# Substitutions Across a Nanobody Interface with ArsD

The target is the arsenite efflux transporter metallochaperone ArsD from Clostridia.

Target sequence: MKKLDVYEPAMCCSTGVCGPSVDPKLVQFAQDVRWLEAQGATVNRYNLAQSLQAFADSSLIRAALEKEGNKALPAFVMNDAILLKGRYPSRDELAQWFGIGM

Starting nanobody: DVQLVESGGGSVQAGGSLRLSCAASGRTDGMLVTAWFRQAPGKEREFVVAIDLSDGITSYADSVKGRFTISVDNAKDTVYLQMNSLKPEDTAVYYCAALVLRRRGSPRAAYWGLGTQVTVSS

Predicted complex (target, then binder):
Amino acid sequence: MKKLDVYEPAMCCSTGVCGPSVDPKLVQFAQDVRWLEAQGATVNRYNLAQSLQAFADSSLIRAALEKEGNKALPAFVMNDAILLKGRYPSRDELAQWFGIGM
Amino acid sequence: DVQLVESGGGSVQAGGSLRLSCAASGRTDGMLVTAWFRQAPGKEREFVVAIDLSDGITSYADSVKGRFTISVDNAKDTVYLQMNSLKPEDTAVYYCAALVLRRRGSPRAAYWGLGTQVTVSS
């Protein structure tokens, strides 16, 4: 089973709903993560504020941040490679990464 | 290398306030995030609050929102945690942590202080 590690910028929540604020891209991505998990996928989400040790432990993400700053985030990692930086993927892109027919 | 030293811990009655300080020294260039974590006896270390120093975005654990405030004094390389309306469940050792990114990779990117005790009695 494939695993996706997601490294996200500092934010107050991962659901896209932070107090009165709603971020539609984060709401959609949270739904897409649930869709992936329903199919047996593992998705680990780390944000820069709450999960600083996860960032510190990834030489791949540290190198991306050193080179591009926060523009490297969000970063999507599978099999020790960054598949996408700087934006959230569509569900079609996620399906392709996991080999899921759509 | 970065050294982080916490101060300001102590004992206080429920409803009271404390202000913690985290002073950073050494090679502080490249500090990106400063955070507070806490660990109560018999429990795992838990996230309290962090600030991304590059843009000022903060993140608070739900259990402390509205009661705790993080702030930064860039001139002194010091981060503060103002803790108001303290409850007995806030009793813990509070740790300061930092994520530091430098060109040509430091072998260590995360740094932790030794902690300061906060005790809230009812």

Every structure and outcome below is computed, not measured: the effect of each substitution is inferred from how favorably a structure prediction model rates the interface.

## Across the three binding loops

The first candidate combines L32Y in CDR1, T58P in CDR2 and L99F in CDR3, counting residues sequentially along each chain. In the starting design, which serves as the first baseline, the binder's L32 rests against the target's L48, L99 sits against A56, and T58 has no steady contact with the target. If L32Y + T58P + L99F is engineered into this binder, the target is predicted to find it a much tighter partner, so all three substitutions enter the baseline. The new Y32 keeps L48, adds packing against N70, and hydrogen-bonds to both the backbone and the side chain of N70. F99 now spans L48, L52, F55, A56, R62 and L65, while P58 still makes no steady contact. In exchange, I57 and S59 give up their contacts with the loop around A10 and M11 and with Q50. The likely reason is that two larger aromatic side chains cover more of the helical surface, though the three changes are not separated here.

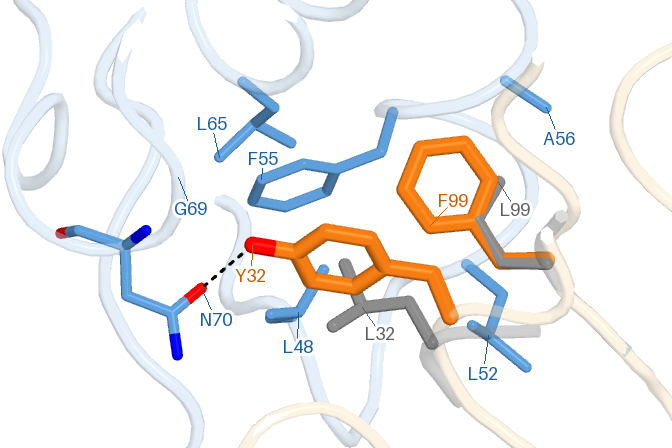
Close-up of L99F and L32Y, with old side chains in gray, new ones in orange and the target's L48, L52, F55, A56, L65, G69 and N70 in blue. Each close-up shows one of several predicted models, with close polar atoms joined by dashes; the text follows the consensus of the predictions, so the two can differ.

## CDR3 and its neighbors in CDR2

The next candidate, L101I + S106G + A109P, stays within CDR3. In the baseline, L101 packs against the target's R62, L65 and E66, A109 lies on A56 and R62, and S106 only grazes R62. If these substitutions are applied to the binder, binding is predicted to go down sharply, and the baseline is unchanged. The model does not settle on a reliable placement for this variant, so there are no new contacts to interpret. Glycine loosens a backbone and proline restricts it, so a disturbed loop shape is one possible cause, but the three changes cannot be told apart.

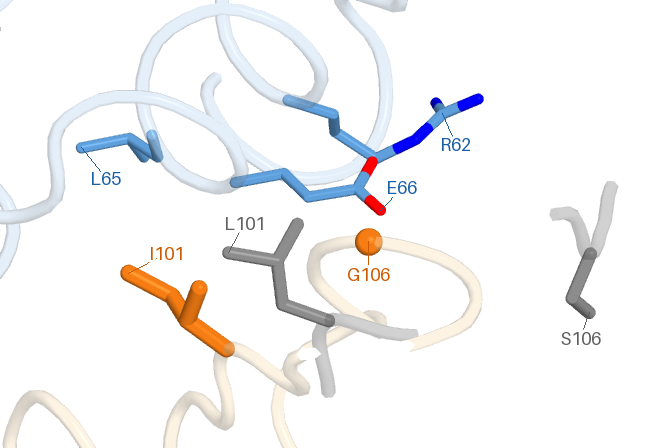
Close-up of L101I and S106G with the target's R62, L65 and E66.

A110L is a single substitution near the end of CDR3. The alanine it replaces makes only marginal contact with the target's Q53 and A56. A110L is predicted to be an improvement, and it joins the baseline. L110 packs against L52 and Q53, and the binder's S59 now reaches M11. Two contacts are lost along the way: A109 no longer packs on R62, and the framework residue W112 no longer hydrogen-bonds to Q53. The gain probably comes from the larger nonpolar side chain, which offers L52 a greasy partner that alanine is too short to provide.

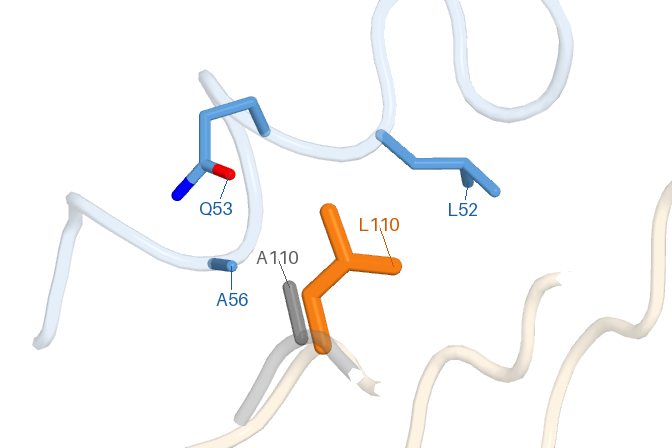
Close-up of A110L with the target's L52, Q53 and A56.

D52L + L101I + A109P joins one CDR2 change to two in CDR3. In the baseline, the binder's D52 hydrogen-bonds to the target's N70, L101 packs on R62, L65 and E66, and A109 sits on A56. The predicted binding outcome for this candidate, with the baseline as the point of comparison, is a loss, and none of the three is kept. The binder's new L52 packs on the target's L48 instead of bonding to N70. I101 holds L65 and E66 but not R62, P109 touches both A56 and R62, and S59 loses M11. Leucine cannot replace aspartate's hydrogen bond, which may account for part of the drop, but the other two changes could contribute as well.

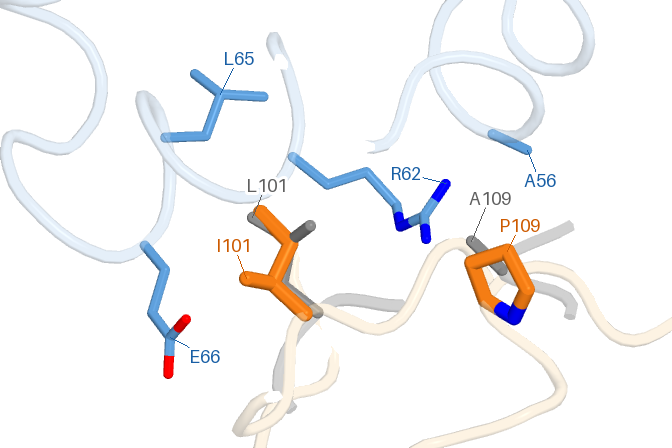
Close-up of L101I and A109P with the target's A56, R62, L65 and E66.

S59Y + L101N again pairs CDR2 with CDR3. S59 packs against the target's M11, and L101 covers R62, L65 and E66. If S59Y + L101N is engineered into this binder, the target is predicted to find it a far looser partner, and the baseline stands. No dependable placement emerges, so the contacts cannot say which change matters more. One plausible factor is that asparagine puts a polar group where leucine had offered L65 a nonpolar surface.

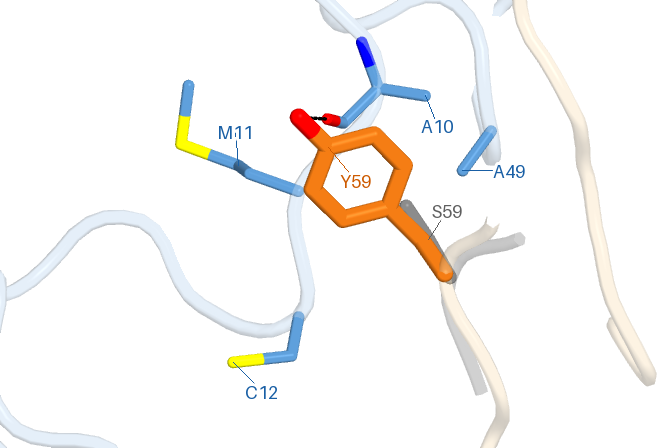
Close-up of S59Y with the target's A10, M11, C12 and A49.

## CDR1 and CDR2 around L48 and N70, and CDR3 beside E66

Y32D + S59R changes CDR1 and CDR2 together. Y32 packs on the target's L48 and N70 and hydrogen-bonds to N70 through both that residue's backbone and its side chain, while S59 packs on M11. If the pair is applied to the binder, binding is predicted to go down by a large margin, so Y32 and S59 remain. The variant has no trustworthy modelled pose. Aspartate is much shorter than tyrosine and may fail to reach N70, although S59R could be equally responsible.

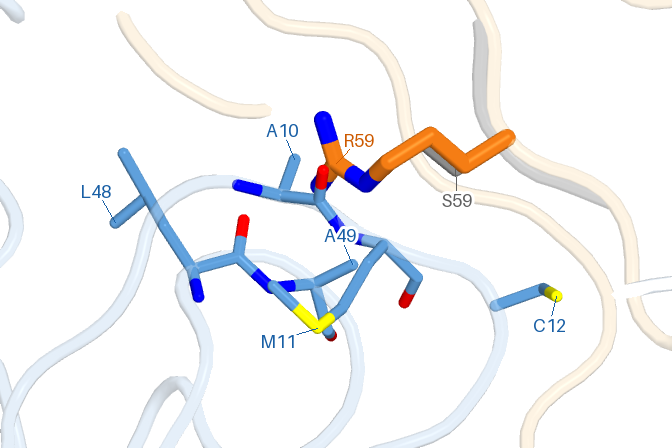
Close-up of S59R, laid onto the earlier design's pose, with the target's A10, M11, C12, L48 and A49.

V33I adds a single methylene group in CDR1, next to Y32. The original valine packs on the target's L48 and L52. V33I is predicted to be a setback, and the baseline keeps valine. I33 touches the same two leucines, so nothing is gained directly. Its neighbor Y32 picks up L65 but loses the hydrogen bond to the backbone of N70. The extra bulk may be enough to nudge Y32 out of its preferred place.

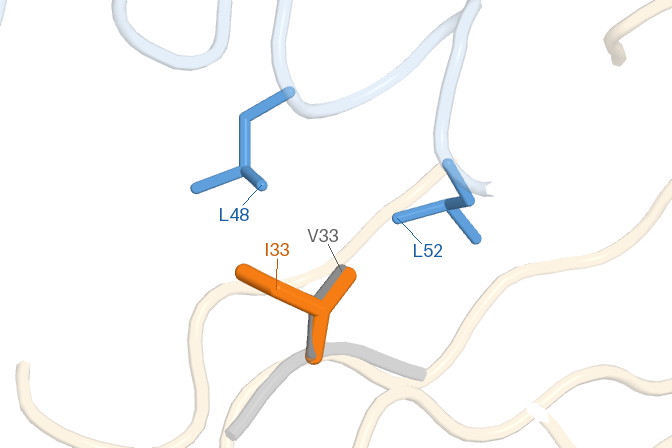
Close-up of V33I with the target's L48 and L52.

D55Y tests a large aromatic residue in CDR2, where the aspartate only brushes the target's N70. The predicted binding outcome for D55Y, with the baseline as the point of comparison, is a loss, and D55 stays. Y55 does pack on N70, but S59 loses its contact with M11. More contact at position 55 therefore does not bring a better prediction, and the listed contacts do not fully explain why.

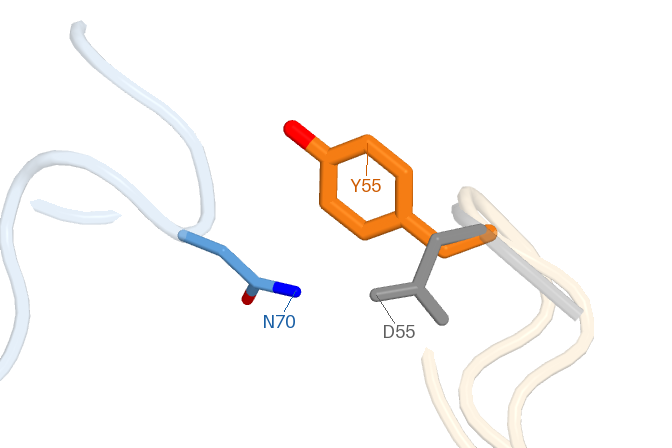
Close-up of D55Y with the target's N70.

L101E + G105E places two acidic residues in CDR3. L101 packs on the target's R62, L65 and E66, and G105 lies at the edge of E66. If L101E + G105E is engineered into this binder, the target is predicted to find it a far looser partner, and the baseline is retained. The computed pose is too uncertain to give new contacts. Repulsion between the added negative charges and E66 is a reasonable inference, with the two substitutions left unresolved.

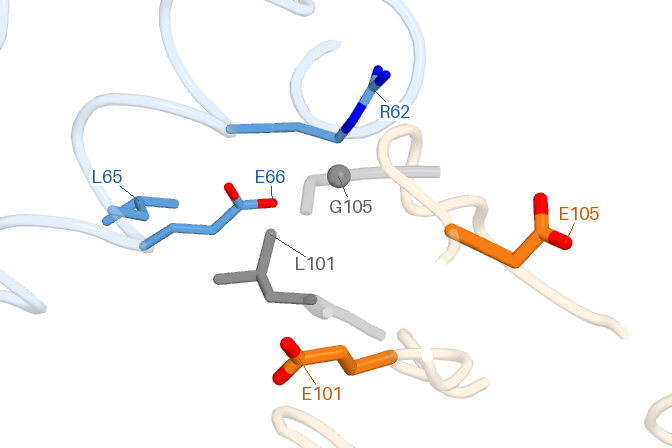
Close-up of L101E and G105E, laid onto the earlier design's pose, with the target's R62, L65 and E66.

## Positions 32 and 59 in closer detail

Y32F removes only the hydroxyl group from the tyrosine that packs on the target's L48 and N70 and makes two hydrogen bonds to N70. If Y32F is applied to the binder, binding is predicted to go down steeply, and tyrosine remains in the baseline. F32 still packs on L48 and N70, but both hydrogen bonds are gone. Because this is the only change, the comparison is unusually clean: the aromatic ring alone does not appear to be enough, and the polar link to N70 seems to matter.

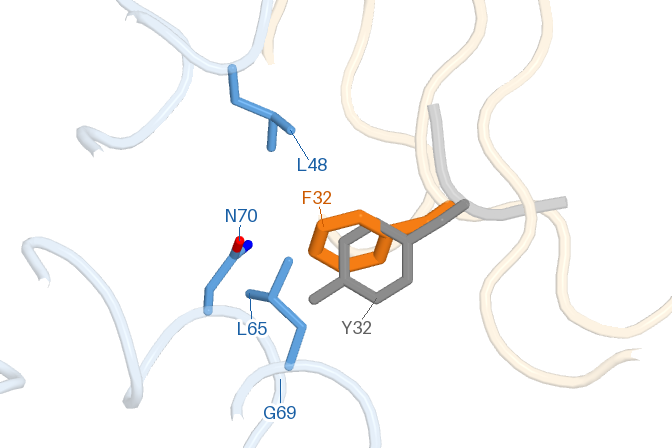
Close-up of Y32F with the target's L48, L65, G69 and N70.

S59Y now appears by itself, replacing the serine that packs on the target's M11. S59Y is predicted to be a wash, so the baseline keeps serine. Y59 packs on both A10 and M11, yet the added contact brings no clear benefit. The result also bears on the earlier S59Y + L101N candidate: tyrosine at 59 does not account for that large loss on its own, which points to L101N or to the combination.

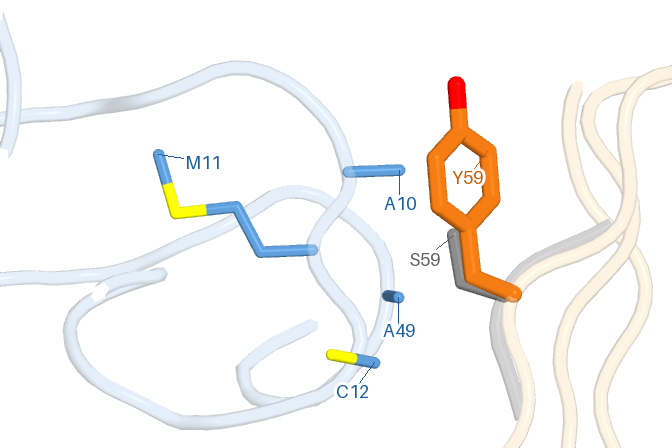
Close-up of S59Y with the target's A10, M11, C12 and A49.

S59G goes the other way and strips the side chain from the same position, where serine packs on M11. The predicted binding outcome for S59G, with the baseline as the point of comparison, is a large loss, and serine stays. G59 has no steady contact with the target. Elsewhere, Y32 reaches L65, D55 hydrogen-bonds to N70 and R103 packs on E66, while L101 lets go of E66. These gains evidently do not compensate. Glycine's missing side chain and greater flexibility may both contribute.

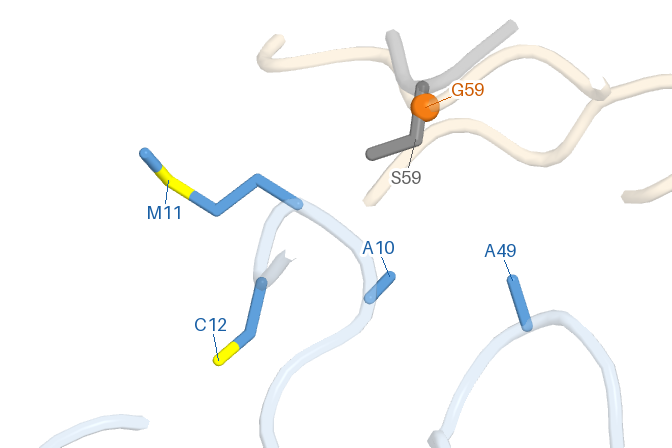
Close-up of S59G with the target's A10, M11, C12 and A49.

M31I + Y32F + F99L spans CDR1 and CDR3. M31 has no steady contact, Y32 packs on and hydrogen-bonds to the target's N70 while also covering L48, and F99 spreads over L48, L52, F55, A56, R62 and L65. If this trio is engineered into the binder, the target is predicted to find it a far looser partner, and the baseline does not move. I31 still makes no steady contact, F32 touches only L65, and L99 keeps L52, F55 and A56 alone. S59 also loses M11. New contacts do form, including a salt bridge from R102 to E66, a backbone hydrogen bond from L101 to R62, and packing of F37 on L52. Losing the tyrosine hydroxyl probably weighs heavily, since Y32F alone is also predicted to be far worse; the share due to F99L is unknown.

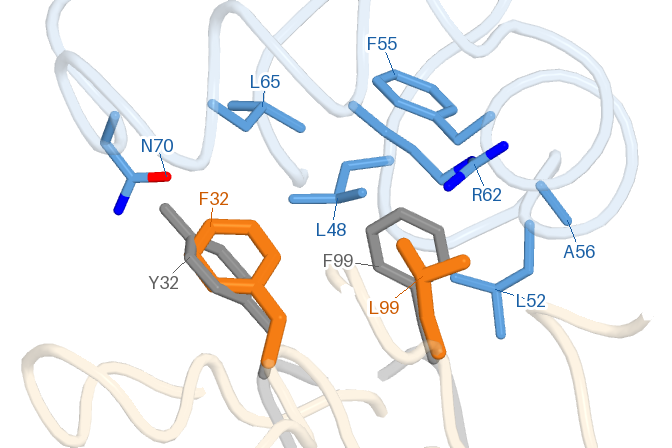
Close-up of F99L and Y32F with the target's L48, L52, F55, A56, R62, L65 and N70.

Y32R replaces the same tyrosine, with its L48 packing and paired N70 hydrogen bonds, by a long, positively charged side chain. If Y32R is applied to the binder, binding is predicted to stay roughly flat, and tyrosine is kept. R32 retains a hydrogen bond to N70 but loses the packing on L48 and the bond to N70's backbone. D52 also drops its bond to N70, and F99 leaves L65. Arginine's long polar side chain can still reach N70, which may be why it holds up where phenylalanine does not.

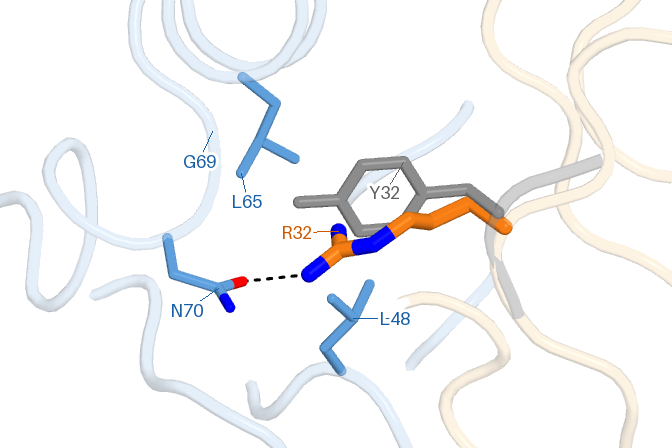
Close-up of Y32R with the target's L48, L65, G69 and N70.

## CDR2 at N70 and the outer edge of CDR3

D52N + G105P combines a subtle CDR2 change with a stiffer residue in CDR3. D52 hydrogen-bonds to the target's N70, and G105 barely meets E66. D52N + G105P is predicted to be an improvement, and both substitutions enter the baseline. N52 preserves the hydrogen bond to N70, while P105 has no steady contact of its own. Around them, D55 now hydrogen-bonds to N70, R103 packs on E66 and A109 regains R62, though L101 gives up E66. Proline may help by holding the loop in a more favorable shape, but credit cannot be divided between the two.

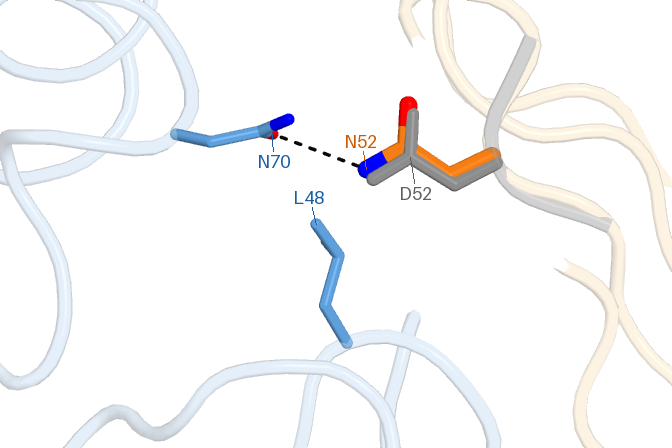
Close-up of D52N with the target's L48 and N70.

S59D + R102E + S106D adds three acidic residues. In the updated baseline, S59 lightly touches the target's A10, M11 and A49, R102 skims E66, and the backbone of S106 hydrogen-bonds to R62. The predicted binding outcome for this candidate, with the baseline as the point of comparison, is a loss, and all three are dropped. D59 packs on A10 and A49, but D106 only grazes R62 and loses the backbone bond. E102 stays near E66, and R103 no longer packs there. Like charges at E102 and E66 offer a likely partial explanation.

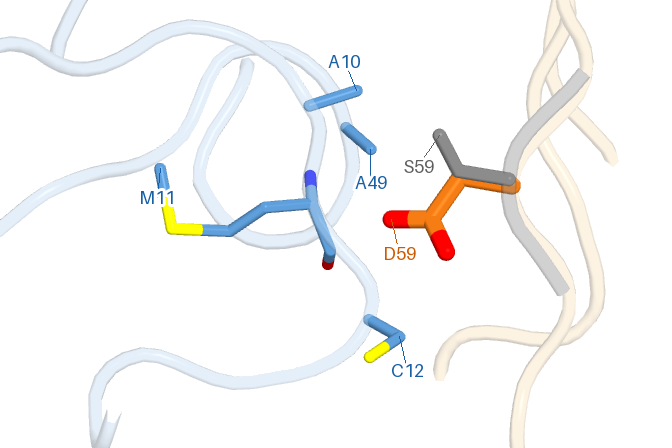
Close-up of S59D with the target's A10, M11, C12 and A49.

Y32M + S59W returns to two familiar positions. Y32 packs on the target's L48 and L65 and hydrogen-bonds to N70's backbone and side chain; S59 has only light contact with A10, M11 and A49. If Y32M + S59W is engineered into this binder, the target is predicted to find it a far looser partner, and the baseline holds. W59 packs on M11, but M32 scarcely meets L48 and N70. The hydrogen bonds from N52 and D55 to N70 vanish too, as does F99's packing on R62. Methionine's nonpolar side chain cannot replace tyrosine's polar link to N70, a probable contributor alongside any effect of the tryptophan.

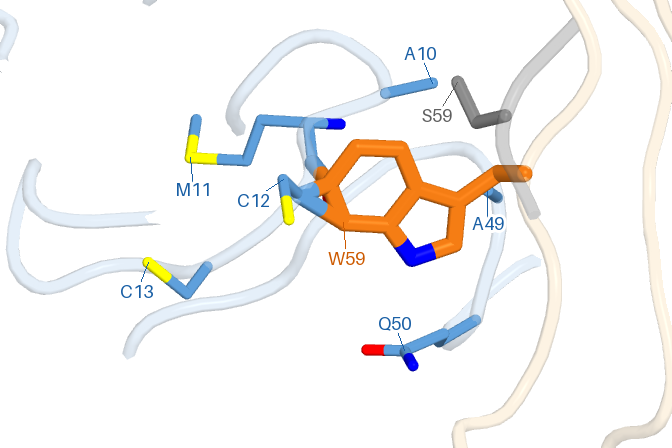
Close-up of S59W with the target's A10, M11, C12, C13, A49 and Q50.

A35F puts a bulky ring in CDR1, where alanine only just touches the target's L52. If A35F is applied to the binder, binding is predicted to go down substantially, and alanine remains. F35 packs on L48 and L52, F37 joins it on L52, and S59 packs on A10. However, Y32 loses L48 and its bond to the backbone of N70, and V33 loses L48. The large ring probably displaces neighbors that were already well placed.

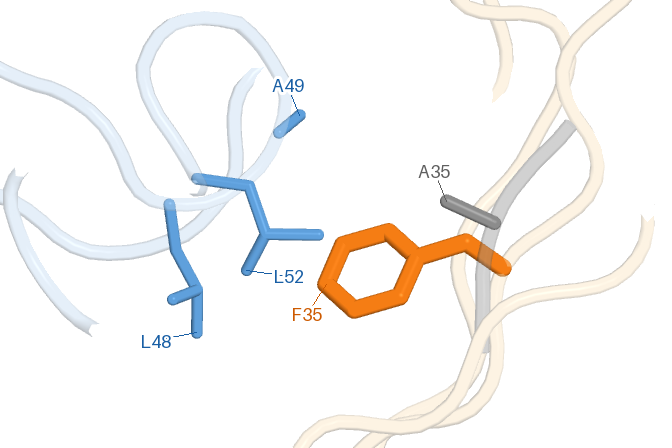
Close-up of A35F with the target's L48, A49 and L52.

L101F + S106T + P107D reworks the stretch of CDR3 facing R62. L101 packs on the target's R62 and L65, the backbone of S106 hydrogen-bonds to R62, and P107 barely touches R62. L101F + S106T + P107D is predicted to be a setback, and the baseline is unchanged. F101 packs on L65 and E66 instead, and T106 has no steady contact. The backbones of D107 and P105 now hydrogen-bond to R62, but R103 loses E66. With contacts both gained and lost, the pattern does not single out a cause.

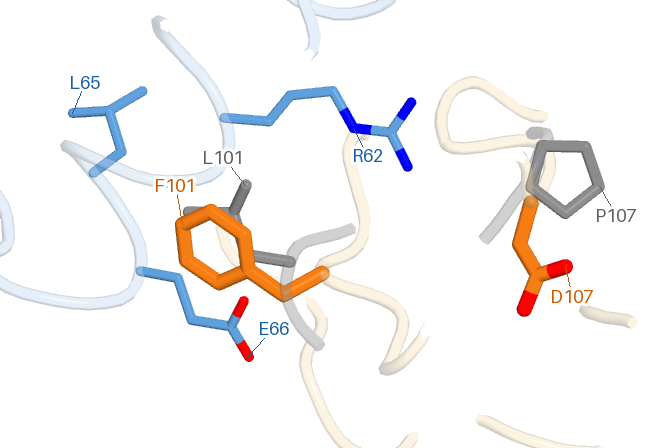
Close-up of L101F and P107D with the target's R62, L65 and E66.

## The assembled interface

The best design overall is the one reached with D52N + G105P, which also carries L32Y, T58P, L99F and A110L. It is predicted to be far better than the starting nanobody; whether it binds in reality remains unknown.

Final design: DVQLVESGGGSVQAGGSLRLSCAASGRTDGMYVTAWFRQAPGKEREFVVAINLSDGIPSYADSVKGRFTISVDNAKDTVYLQMNSLKPEDTAVYYCAAFVLRRRPSPRALYWGLGTQVTVSS

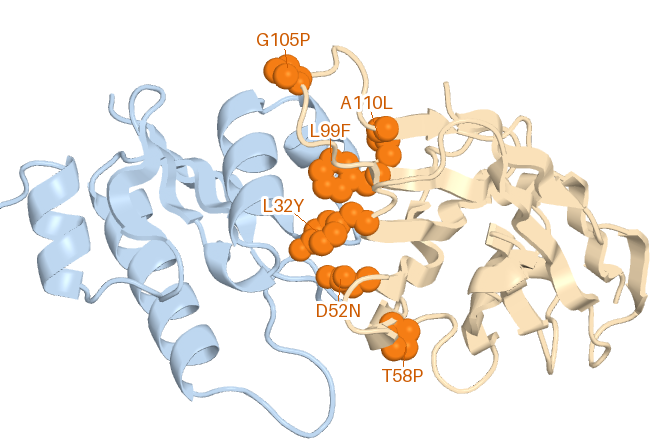
The whole final complex, with the target in pale blue, the binder in pale orange and the side chains that differ from the start as orange spheres.

## What this target wants from a binder

The predictions favor a polar anchor at N70 surrounded by nonpolar packing on the helices. Position 32 needs a side chain that reaches N70 and hydrogen-bonds there: tyrosine serves well and arginine about equally, while phenylalanine alone is much worse. Aspartate and methionine also fare badly, though only alongside other changes. Position 52 suits asparagine or aspartate, both of which bond to N70; leucine appears only in a losing combination. S54 also bonds to N70 but is never varied.

For L48, L52, A56 and L65, the predictions favor a broad aromatic residue at 99 and leucine at 110, the latter supported by a single substitution. Leucine at 101 outlasts isoleucine, asparagine, glutamate and phenylalanine, but each of those is tested only in company. Valine at 33 and alanine at 35 should stay compact, since larger residues there disturb their neighbors.

Near A10 and M11, position 59 accepts serine or tyrosine equally, but not glycine. Beside E66, added acidic residues are best avoided, as they occur only in losing combinations. The broader lesson is that a new contact helps only when it leaves the N70 anchor and its packed surroundings intact.